Researcher: How does a small helical protein grip a surface where hydrophobic side chains lie among charged and polar ones? It has to cover the former without stranding the latter. The target is methylated-DNA--[protein]-cysteine S-methyltransferase from Photobacterium, and the binder is a 63-residue minibinder.

Target sequence: MYYDLINTELGLIYLQADDQGLKLITIASDGYQPPPCWIHHPEKLQEYTLQLKQYLSGQRQQFSLRLAPDGTAFQHQVWQAIQAIPYGETRTSQQLAAQLGNKQAHQAVALAKNVNPIPILIPCHRVICQNPRISCRFGLDLINLLRALEKGHIPPKLRPL

Starting binder: SAALDIIKSLLRQIENGRYYLDEEELKELFEEVKDDVDKEEYEELKKLYREIMREIRERRRNQ

Here is the predicted structure of the unmutated complex.
């Protein structure tokens, strides 16, 4: 497993990939350390970090990156539906569940959104949950910032490592 | 259920170091899922989590 990181006013953002593609984005909290067996490898992550920086600066609206998140078949269906939401648009979890042909699954859709392994690139901030108790694990501040960015507001600043 | 399967997969990934949540995030996740699974499924998830955390602490002690 290879990783790199970028420093932003949102905090340190770790990107983790293998030969299949990007597996995880972690917005680091206090005490986070990547596993010692993972290799810091900026060259292998270069296209991922470049495009993420361009998106966060407002210069990029779409990604051309290989994503390989681990998850259940249901999670992959949900993440694929989330990836289809256009930049600057939103959908409800009920709309996504109906799109998947299972209206009863809207709570499981909300859960799949909340444990999204690749935030930003799988744009869960474009999904609206009707239950305010079940917010995105990344917090409402991040969600609102990304939505504001996509409406043309001032982007978050990048910082040196 | 789909919710049960999602959380079991996530806990396996945490065990293997392929996913990270801090303690507060894990607490919030279990509160969220409590309404998405039945009582038996919820206890199964709690048991699996305790087993995984014991295993992680075991590895840290043996480093």
């Amino acid at each position: 497993m290879y990783y790199d990181l970028i420093n932003t006013e949102l905090g340190l953002i770790y990107l983790q990939a293998d030969d299949q593609g990007l597996k995880l984005i972690t917005i680091a909290s206090d005490g986070y350390q990547p596993p010692p067996c993972w290799i810091h490898h900026p060259e292998k992550l270069q296209e991922y970090t470049l495009q993420l920086k361009q998106y966060l600066s407002g210069q990029r609206q779409q990604f051309s990156l290989r994503l390989a998140p681990d998850g259940t078949a249901f999670q992959h269906q949900v993440w694929q539906a989330i990836q289809a939401i256009p930049y600057g648009e939103t959908r409800t979890s009920q709309q996504l569940a109906a799109q998947l042909g299972n209206k009863q699954a809207h709570q499981a859709v909300a859960l799949a959104k909340n444990v999204n392994p690749i935030p930003i690139l799988i744009p869960c901030h474009r999904v609206i949950c009707q239950n305010p108790r079940i917010s995105c694990r990344f917090g409402l501040d991040l969600i609102n910032l990304l939505r504001a960015l996509e409406k043309g507001h001032i982007p978050p600043k990048l910082r040196p490592l | 259920s789909a919710a049960l399967d999602i959380i079991k997969s996530l806990l396996r990934q945490i065990e293997n170091g392929r996913y990270y949540l801090d303690e507060e995030e894990l607490k919030e996740l279990f509160e969220e899922v409590k309404d998405d699974v039945d009582k038996e499924e919820y206890e199964e998830l709690k048991k699996l989590y305790r087993e995984i955390m014991r295993e992680i602490r075991e590895r840290r002690r043996n480093q």

Modeller: Every structure here, like every gain, loss or unchanged result, is a computational estimate rather than a measurement. The binder's first helix lies against target F74, L111 and V115. The following loop reaches target D70 and R137, and the second helix passes target N114 and R133.

Researcher: The first trial is S9L+Y20I. Binder S9, in the first helix, grazes target G71, T72 and Q75, while loop residue Y20 rests on the target's Y32. What happens to affinity?

Modeller: Predicted affinity falls sharply, and no reliable bound arrangement emerges. Losing the aromatic contact or putting leucine beside polar groups could be responsible. The start remains the working design.

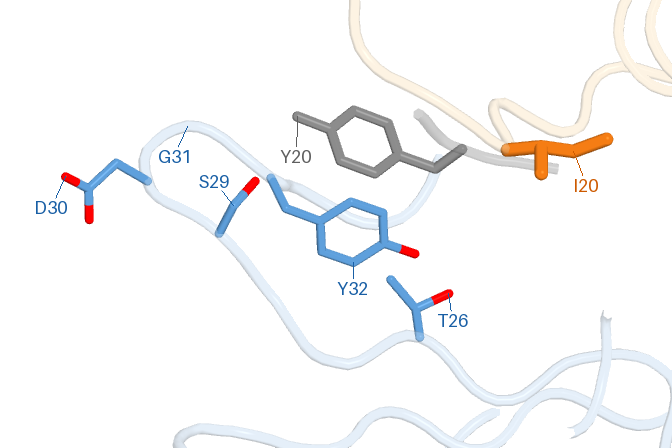
Binder Y20I overlaid on the starting pose near target T26, S29 and Y32, with the old side chain gray, the new one orange and target residues blue. The close-ups each come from a single predicted structure, whose polar contacts are dashed; the text follows the consensus of the predictions, so the two can differ.

Researcher: Is Q13N+G17A tolerated? Binder Q13, in the first helix, lies against target D70, and loop residue G17 only brushes target P35 and W38.

Modeller: No, the predicted loss is large, and the binder finds no convincing placement. Asparagine shortens the reach toward D70, and alanine may restrict a turn that needs glycine's flexibility.

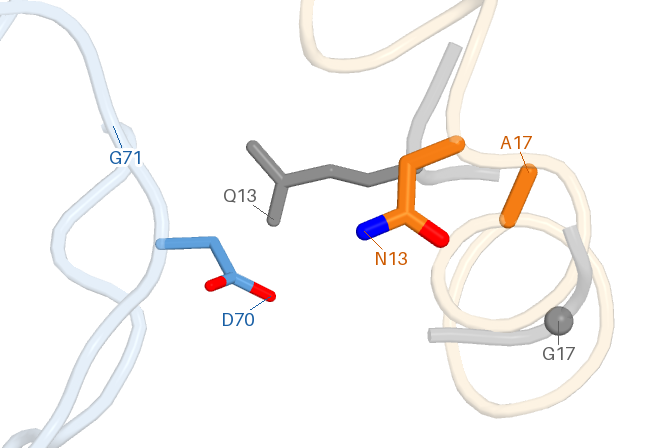
Q13N+G17A overlaid on the starting pose, with target D70 and G71.

Researcher: Would ordering I6V+Q13M give me a better binder? Besides changing Q13, it alters first-helix I6, which nestles among target F74, Q75, L111 and A112.

Modeller: No, a much worse one is predicted, with no dependable docking. Valine may underfill that hydrophobic patch, though its effect cannot be separated from methionine's.

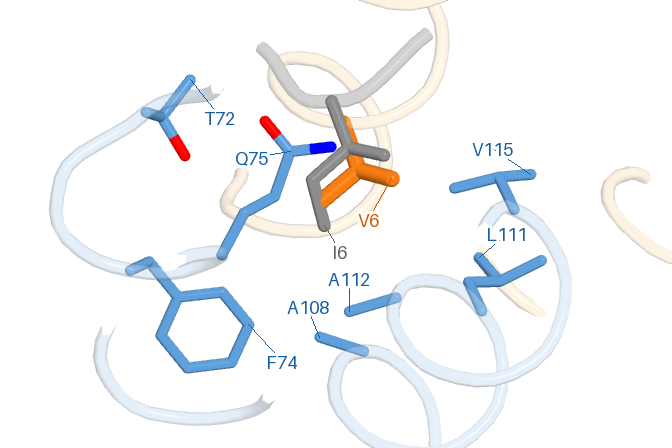
I6V among target F74, Q75, L111 and A112.

Researcher: What does G17T+R18L do to affinity? Both sit in the binder's loop, where G17 hardly meets the target and R18 forms a salt bridge with target D70.

Modeller: Computed affinity drops steeply, and the placement becomes uncertain. Leucine cannot pair with a carboxylate, and branched threonine may strain the turn.

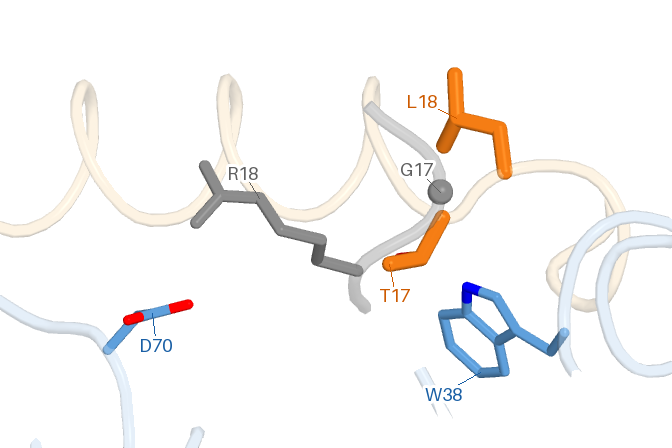
G17T+R18L overlaid on the starting pose, with target W38 and D70.

Researcher: Is E32Y+D36L tolerated in the second helix? Binder E32 hydrogen-bonds to target N114 and touches I134, while D36 skims target Q107 and L111.

Modeller: Yes, and predicted affinity even improves. Binder Y32 packs against target L111 and I134, and L36 against Q107 and L111. Exchanging carboxylates for nonpolar surface around L111 plausibly outweighs the lost hydrogen bond. Both replacements enter the working design.

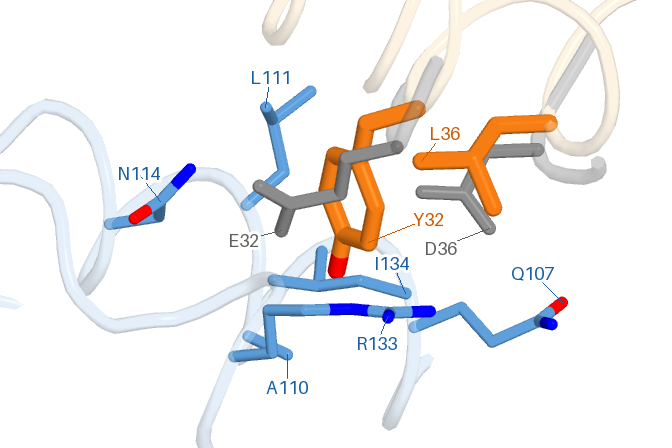
E32Y+D36L beside target Q107, L111, N114 and I134.

Researcher: Would A2G+I6Y be a better binder to order? Binder A2, early in the first helix, touches target F74, next to I6 on the F74 and L111 patch.

Modeller: No, it is predicted to be far worse, without a credible bound structure. Tyrosine may be too bulky for the patch, while glycine removes a methyl contact and tends to loosen helices.

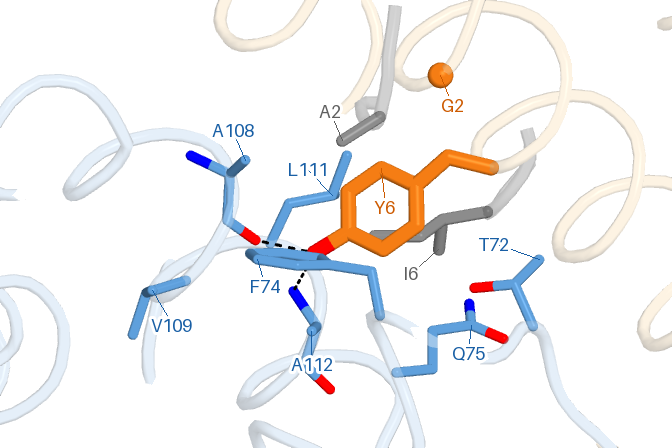
A2G+I6Y near target F74, Q75, A108 and L111.

Researcher: How does affinity respond to L21F+E25D? The binder's loop residue L21 leans on target R137, which second-helix E25 only just reaches.

Modeller: Predicted affinity holds steady. F21 contacts target V115 and R137, D25 lies against R137, and binder E28 gains hydrogen bonds to target S135. However, binder L10 leaves target V115 and Q13 leaves D70, so gains and losses may cancel. The working design stays.

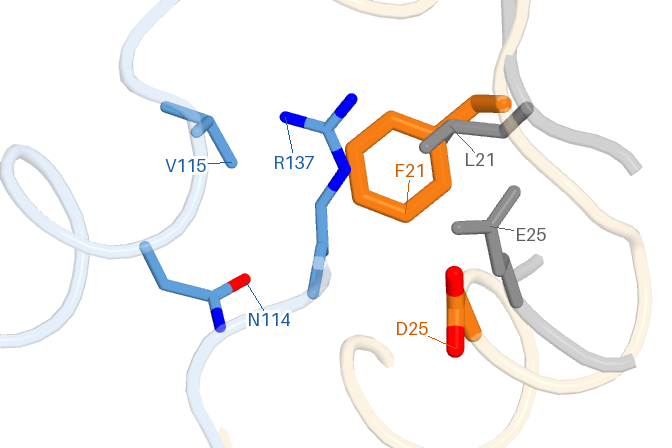
L21F+E25D with target N114, V115 and R137.

Researcher: Can the binder tolerate Y19F+Y32F? Loop residue Y19 packs against target L24, P117 and R137, hydrogen-bonding to R137 and the V115 backbone. Binder Y32 covers target L111 and I134.

Modeller: Yes, with predicted affinity about unchanged, so it is not adopted. F19 keeps the packing without the hydrogen bonds, F32 adds target A110, and binder E25 gains a salt bridge to R137. The rings seem to matter more than the hydroxyls, although that bridge may compensate.

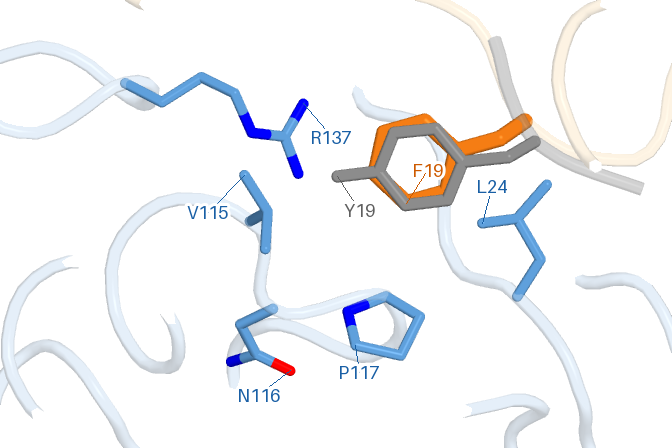
Y19F with target L24, V115, P117 and R137.

Researcher: Should I order A2V+L29H for a better binder? A2 touches target F74, and second-helix L29 now only grazes target L111 and V115.

Modeller: No, a worse binder is expected. V2 retains F74 and H29 meets target N114 and V115, but binder L36 loses L111. A polar ring may disturb how the second helix sits, though valine could also contribute.

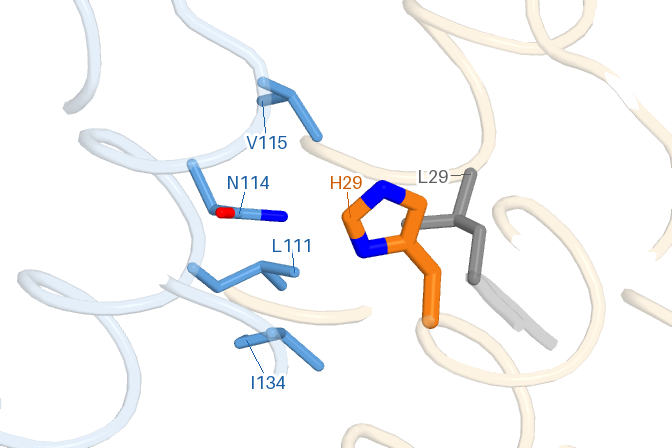
L29H near target L111, N114 and V115.

Researcher: What happens to affinity with S9Y+L36S? Binder S9 has slight contact with target G71, T72 and Q75, while L36 packs against target Q107 and L111.

Modeller: It falls a long way in the prediction. Y9 lies against target D70, G71 and T72, but binder Q13 loses D70, and S36 scarcely reaches Q107. Uncovering L111 is a likely cost, and tyrosine may also crowd Q13 aside.

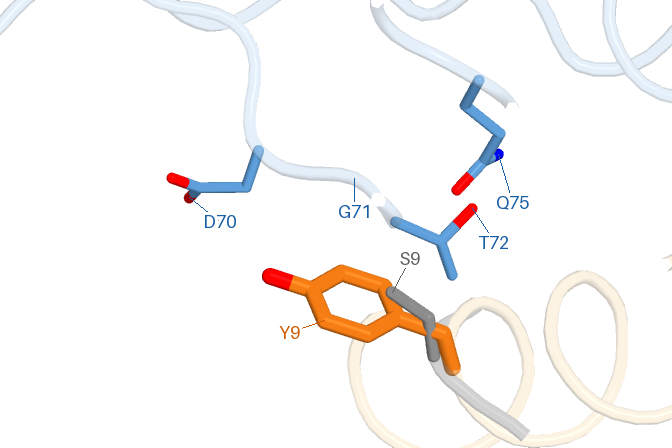
S9Y beside target D70, G71, T72 and Q75.

Researcher: Is L10R+L21F tolerated? Binder L10, in the first helix, rests on target V115, and L21 on target R137.

Modeller: No, predicted affinity is lost. R10 touches V115 and hydrogen-bonds to its backbone, but brings positive charge near R137. F21 has no stable target contact, and binder Y19 loses its V115 hydrogen bond and P117 packing. Since L21F appeared in a neutral pair, I suspect the arginine.

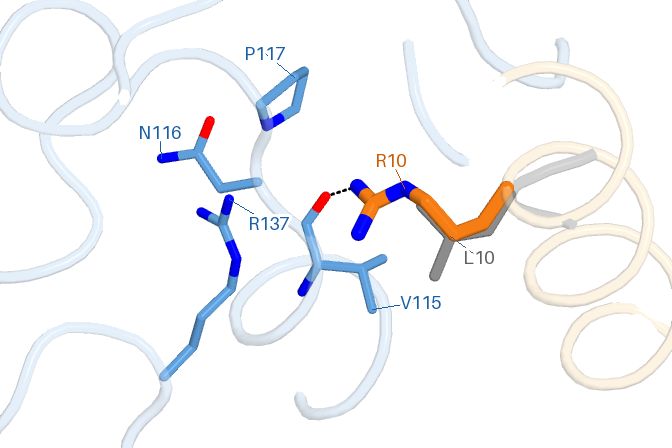
L10R near target V115, P117 and R137.

Researcher: Would I7F+G17F give me a better binder? First-helix I7 touches target L111, and G17 is the loop glycine near target P35 and W38.

Modeller: No, the prediction is far worse, with no trustworthy pose. A ring at position 7 may crowd the packing. Every pair that replaces G17 has fared badly, suggesting a backbone role without isolating it.

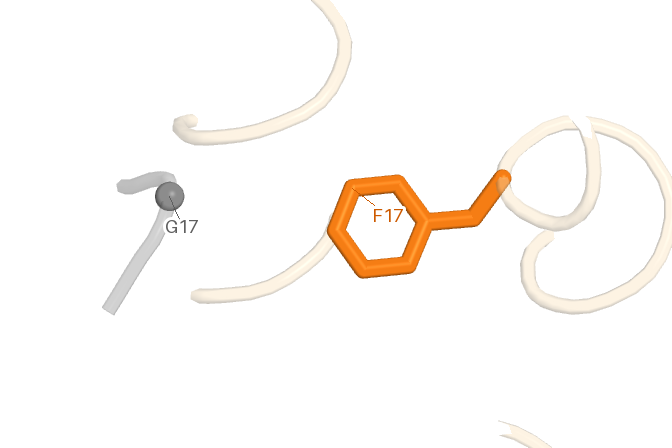
G17F overlaid on the earlier pose, with no target residue close enough to draw.

Researcher: What becomes of affinity with I6E+Y32F? Binder I6 contacts target F74, Q75, L111 and A112, and binder Y32 contacts target L111 and I134.

Modeller: Modelled affinity plunges, and no clear binding arrangement remains. Y32F was accommodated alongside Y19F, so suspicion falls on glutamate, whose charge would be costly to bury among hydrophobic residues.

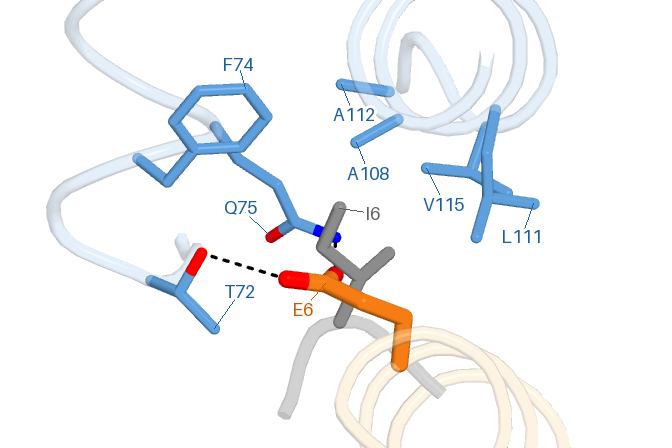
I6E among target F74, L111, A112 and V115.

Researcher: Does affinity survive Y20H+L36V? Binder Y20 lies on the target's Y32, and L36 on target Q107 and L111.

Modeller: Yes, it is predicted to stay about level. H20 merely brushes target R137, and V36 keeps only Q107. Salt bridges from binder E25 to target R137 and binder D35 to target R133 may offset the lost packing. So neither old contact looks indispensable, but the working design stays.

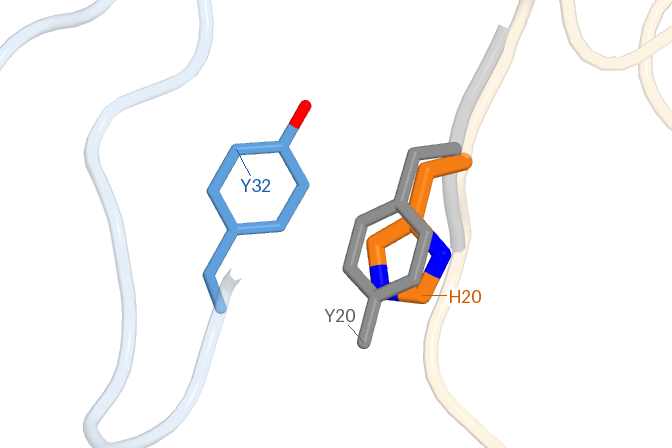
Y20H beside the target's Y32.

Researcher: Is L29Y+L36Q worth ordering as an improvement? Binder L29 lightly touches target L111 and V115, and L36 sits against Q107 and L111.

Modeller: No, a far poorer binder is predicted, and its position is unresolved. Tyrosine may not fit at 29, and glutamine, like serine earlier, puts a polar group beside the hydrophobic L111.

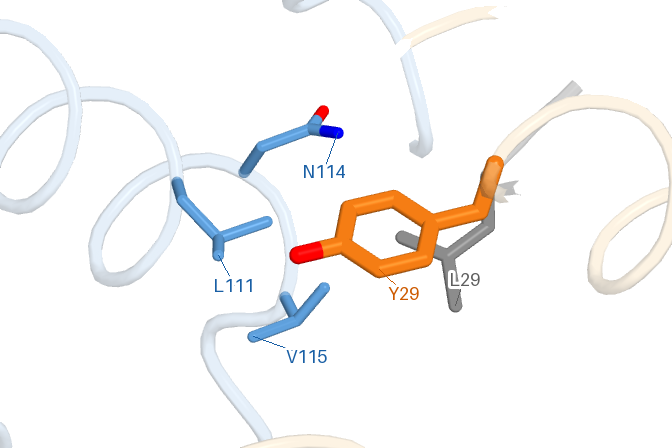
L29Y overlaid on the earlier pose, with target L111, N114 and V115.

Researcher: How does I6Q+I7P affect affinity? Both binder isoleucines touch target L111, and I6 also reaches F74, Q75 and A112.

Modeller: Predicted affinity falls heavily, with no well-defined complex. Glutamine brings an amide into a nonpolar patch, and proline disrupts a helix's backbone hydrogen bonding. Either could suffice.

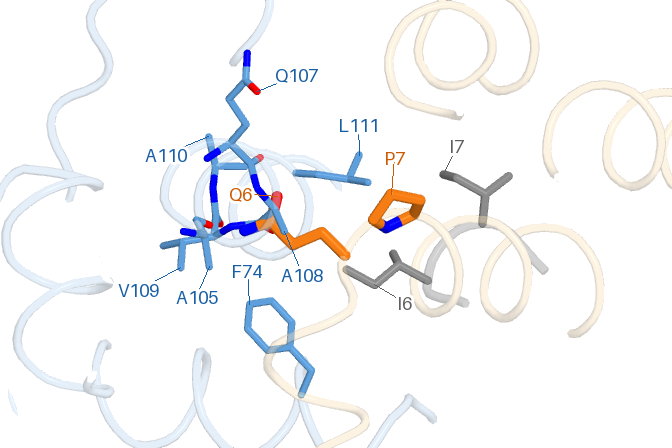
I6Q+I7P overlaid on the earlier pose, near target F74, A108 and L111.

Researcher: Is I6M+L29K tolerated? Binder I6 occupies the patch around target F74 and L111, while L29 skims L111 and V115.

Modeller: No, computed affinity declines, and the binder shifts. M6 now contacts target L111, N114, V115 and I134, and K29 hydrogen-bonds to N114. Binder A2 loses F74, I7 loses L111 and Q13 loses D70. Hydrophobicity at 6 may not be enough without the right shape, although lysine could also drive the shift.

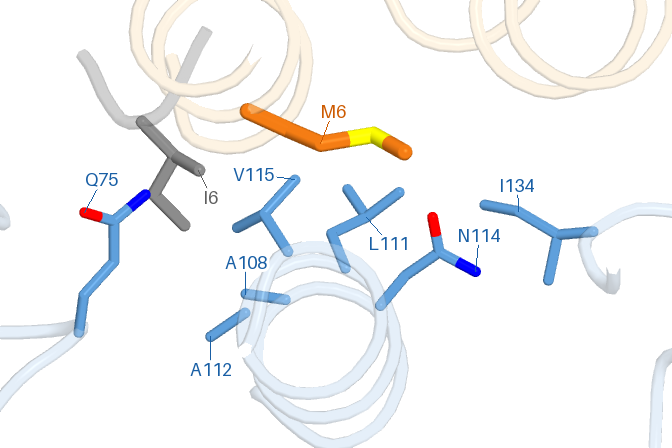
I6M near target L111, N114, V115 and I134.

Researcher: Would ordering Q13L+L36M get me a better binder? Binder Q13 touches target D70 and hydrogen-bonds to its backbone, and L36 meets target Q107 and L111.

Modeller: No, an equivalent one is predicted, so the working design stands. L13 keeps the D70 contact without the hydrogen bond, and M36 retains both of leucine's partners. Similar packing seems sufficient here, which hints that the earlier Q13 variants may have suffered from their accompanying replacements.

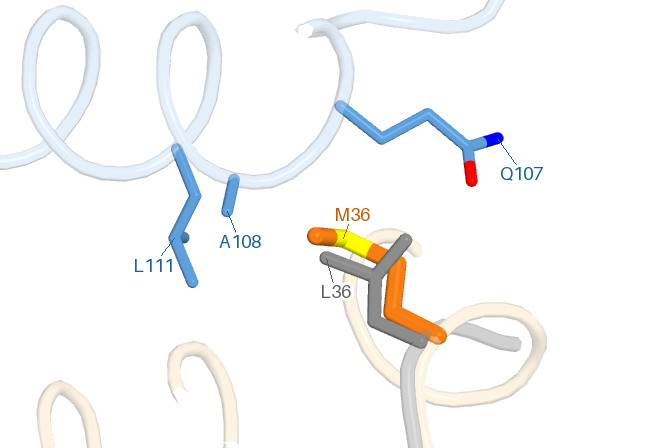
L36M with target Q107, A108 and L111.

Researcher: What happens to affinity with A2L+E25Q? Binder A2 touches target F74, and E25 makes only marginal contact with target R137.

Modeller: Predicted affinity rises. L2 spans target F74 and A108, while Q25 packs against target C136 and hydrogen-bonds to its backbone. Binder L29 also reaches C136, and binder Y32 trades target I134 for a hydrogen bond to N114. Leucine's longer reach and glutamine's hydrogen-donating amide could both help. This becomes the working design.

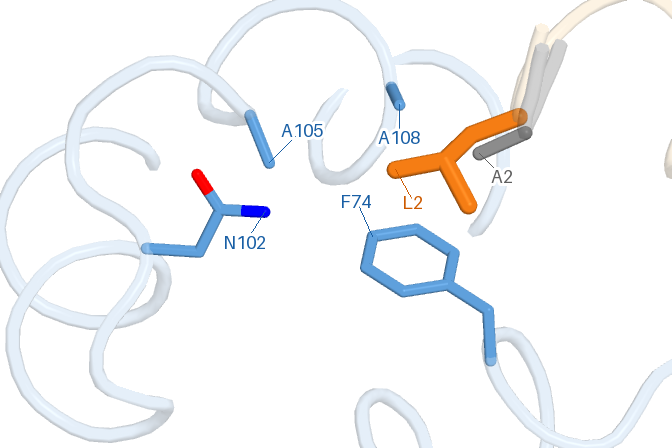
A2L near target F74, N102, A105 and A108.

Researcher: Which design comes out best overall?

Modeller: That one, carrying A2L+E25Q+E32Y+D36L. It is predicted to bind far better than the start, with a confidently modelled interface.

Final binder: SLALDIIKSLLRQIENGRYYLDEEQLKELFEYVKDLVDKEEYEELKKLYREIMREIRERRRNQ

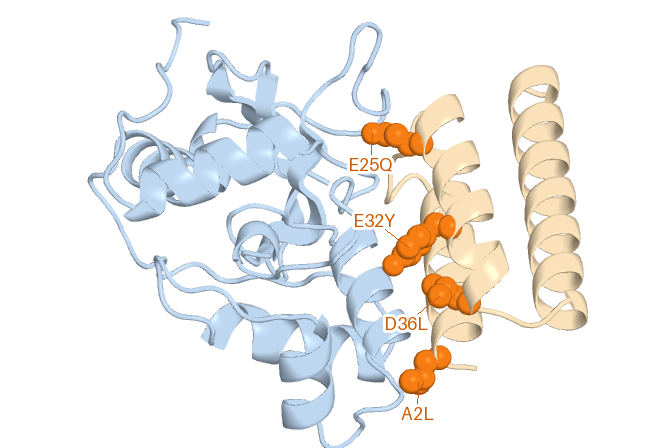
The whole final complex, with the target pale blue, the binder pale orange and side chains that differ from the start as orange spheres.

Researcher: What does this target want from a binder?

Modeller: The predictions favor hydrophobic cover over target F74, L111 and V115, supplied by binder L2, I6, I7 and L10. They also favor an aromatic ring at binder position 32 and a nonpolar side chain at 36, where leucine, methionine and valine all appear acceptable.

In the binder's loop, they favor a ring at 19 against target L24, P117 and R137, with G17 retained and R18 paired with target D70. In the second helix, binder Q25 meets the target's C136 backbone, and E28 pairs with target R133.

Because replacements came in pairs, these preferences remain inferences. The predictions argue against changing I6 or G17, enlarging S9, putting proline in the first helix, bringing positive charge near target R137 from position 10, or placing polar side chains at binder positions 29 and 36.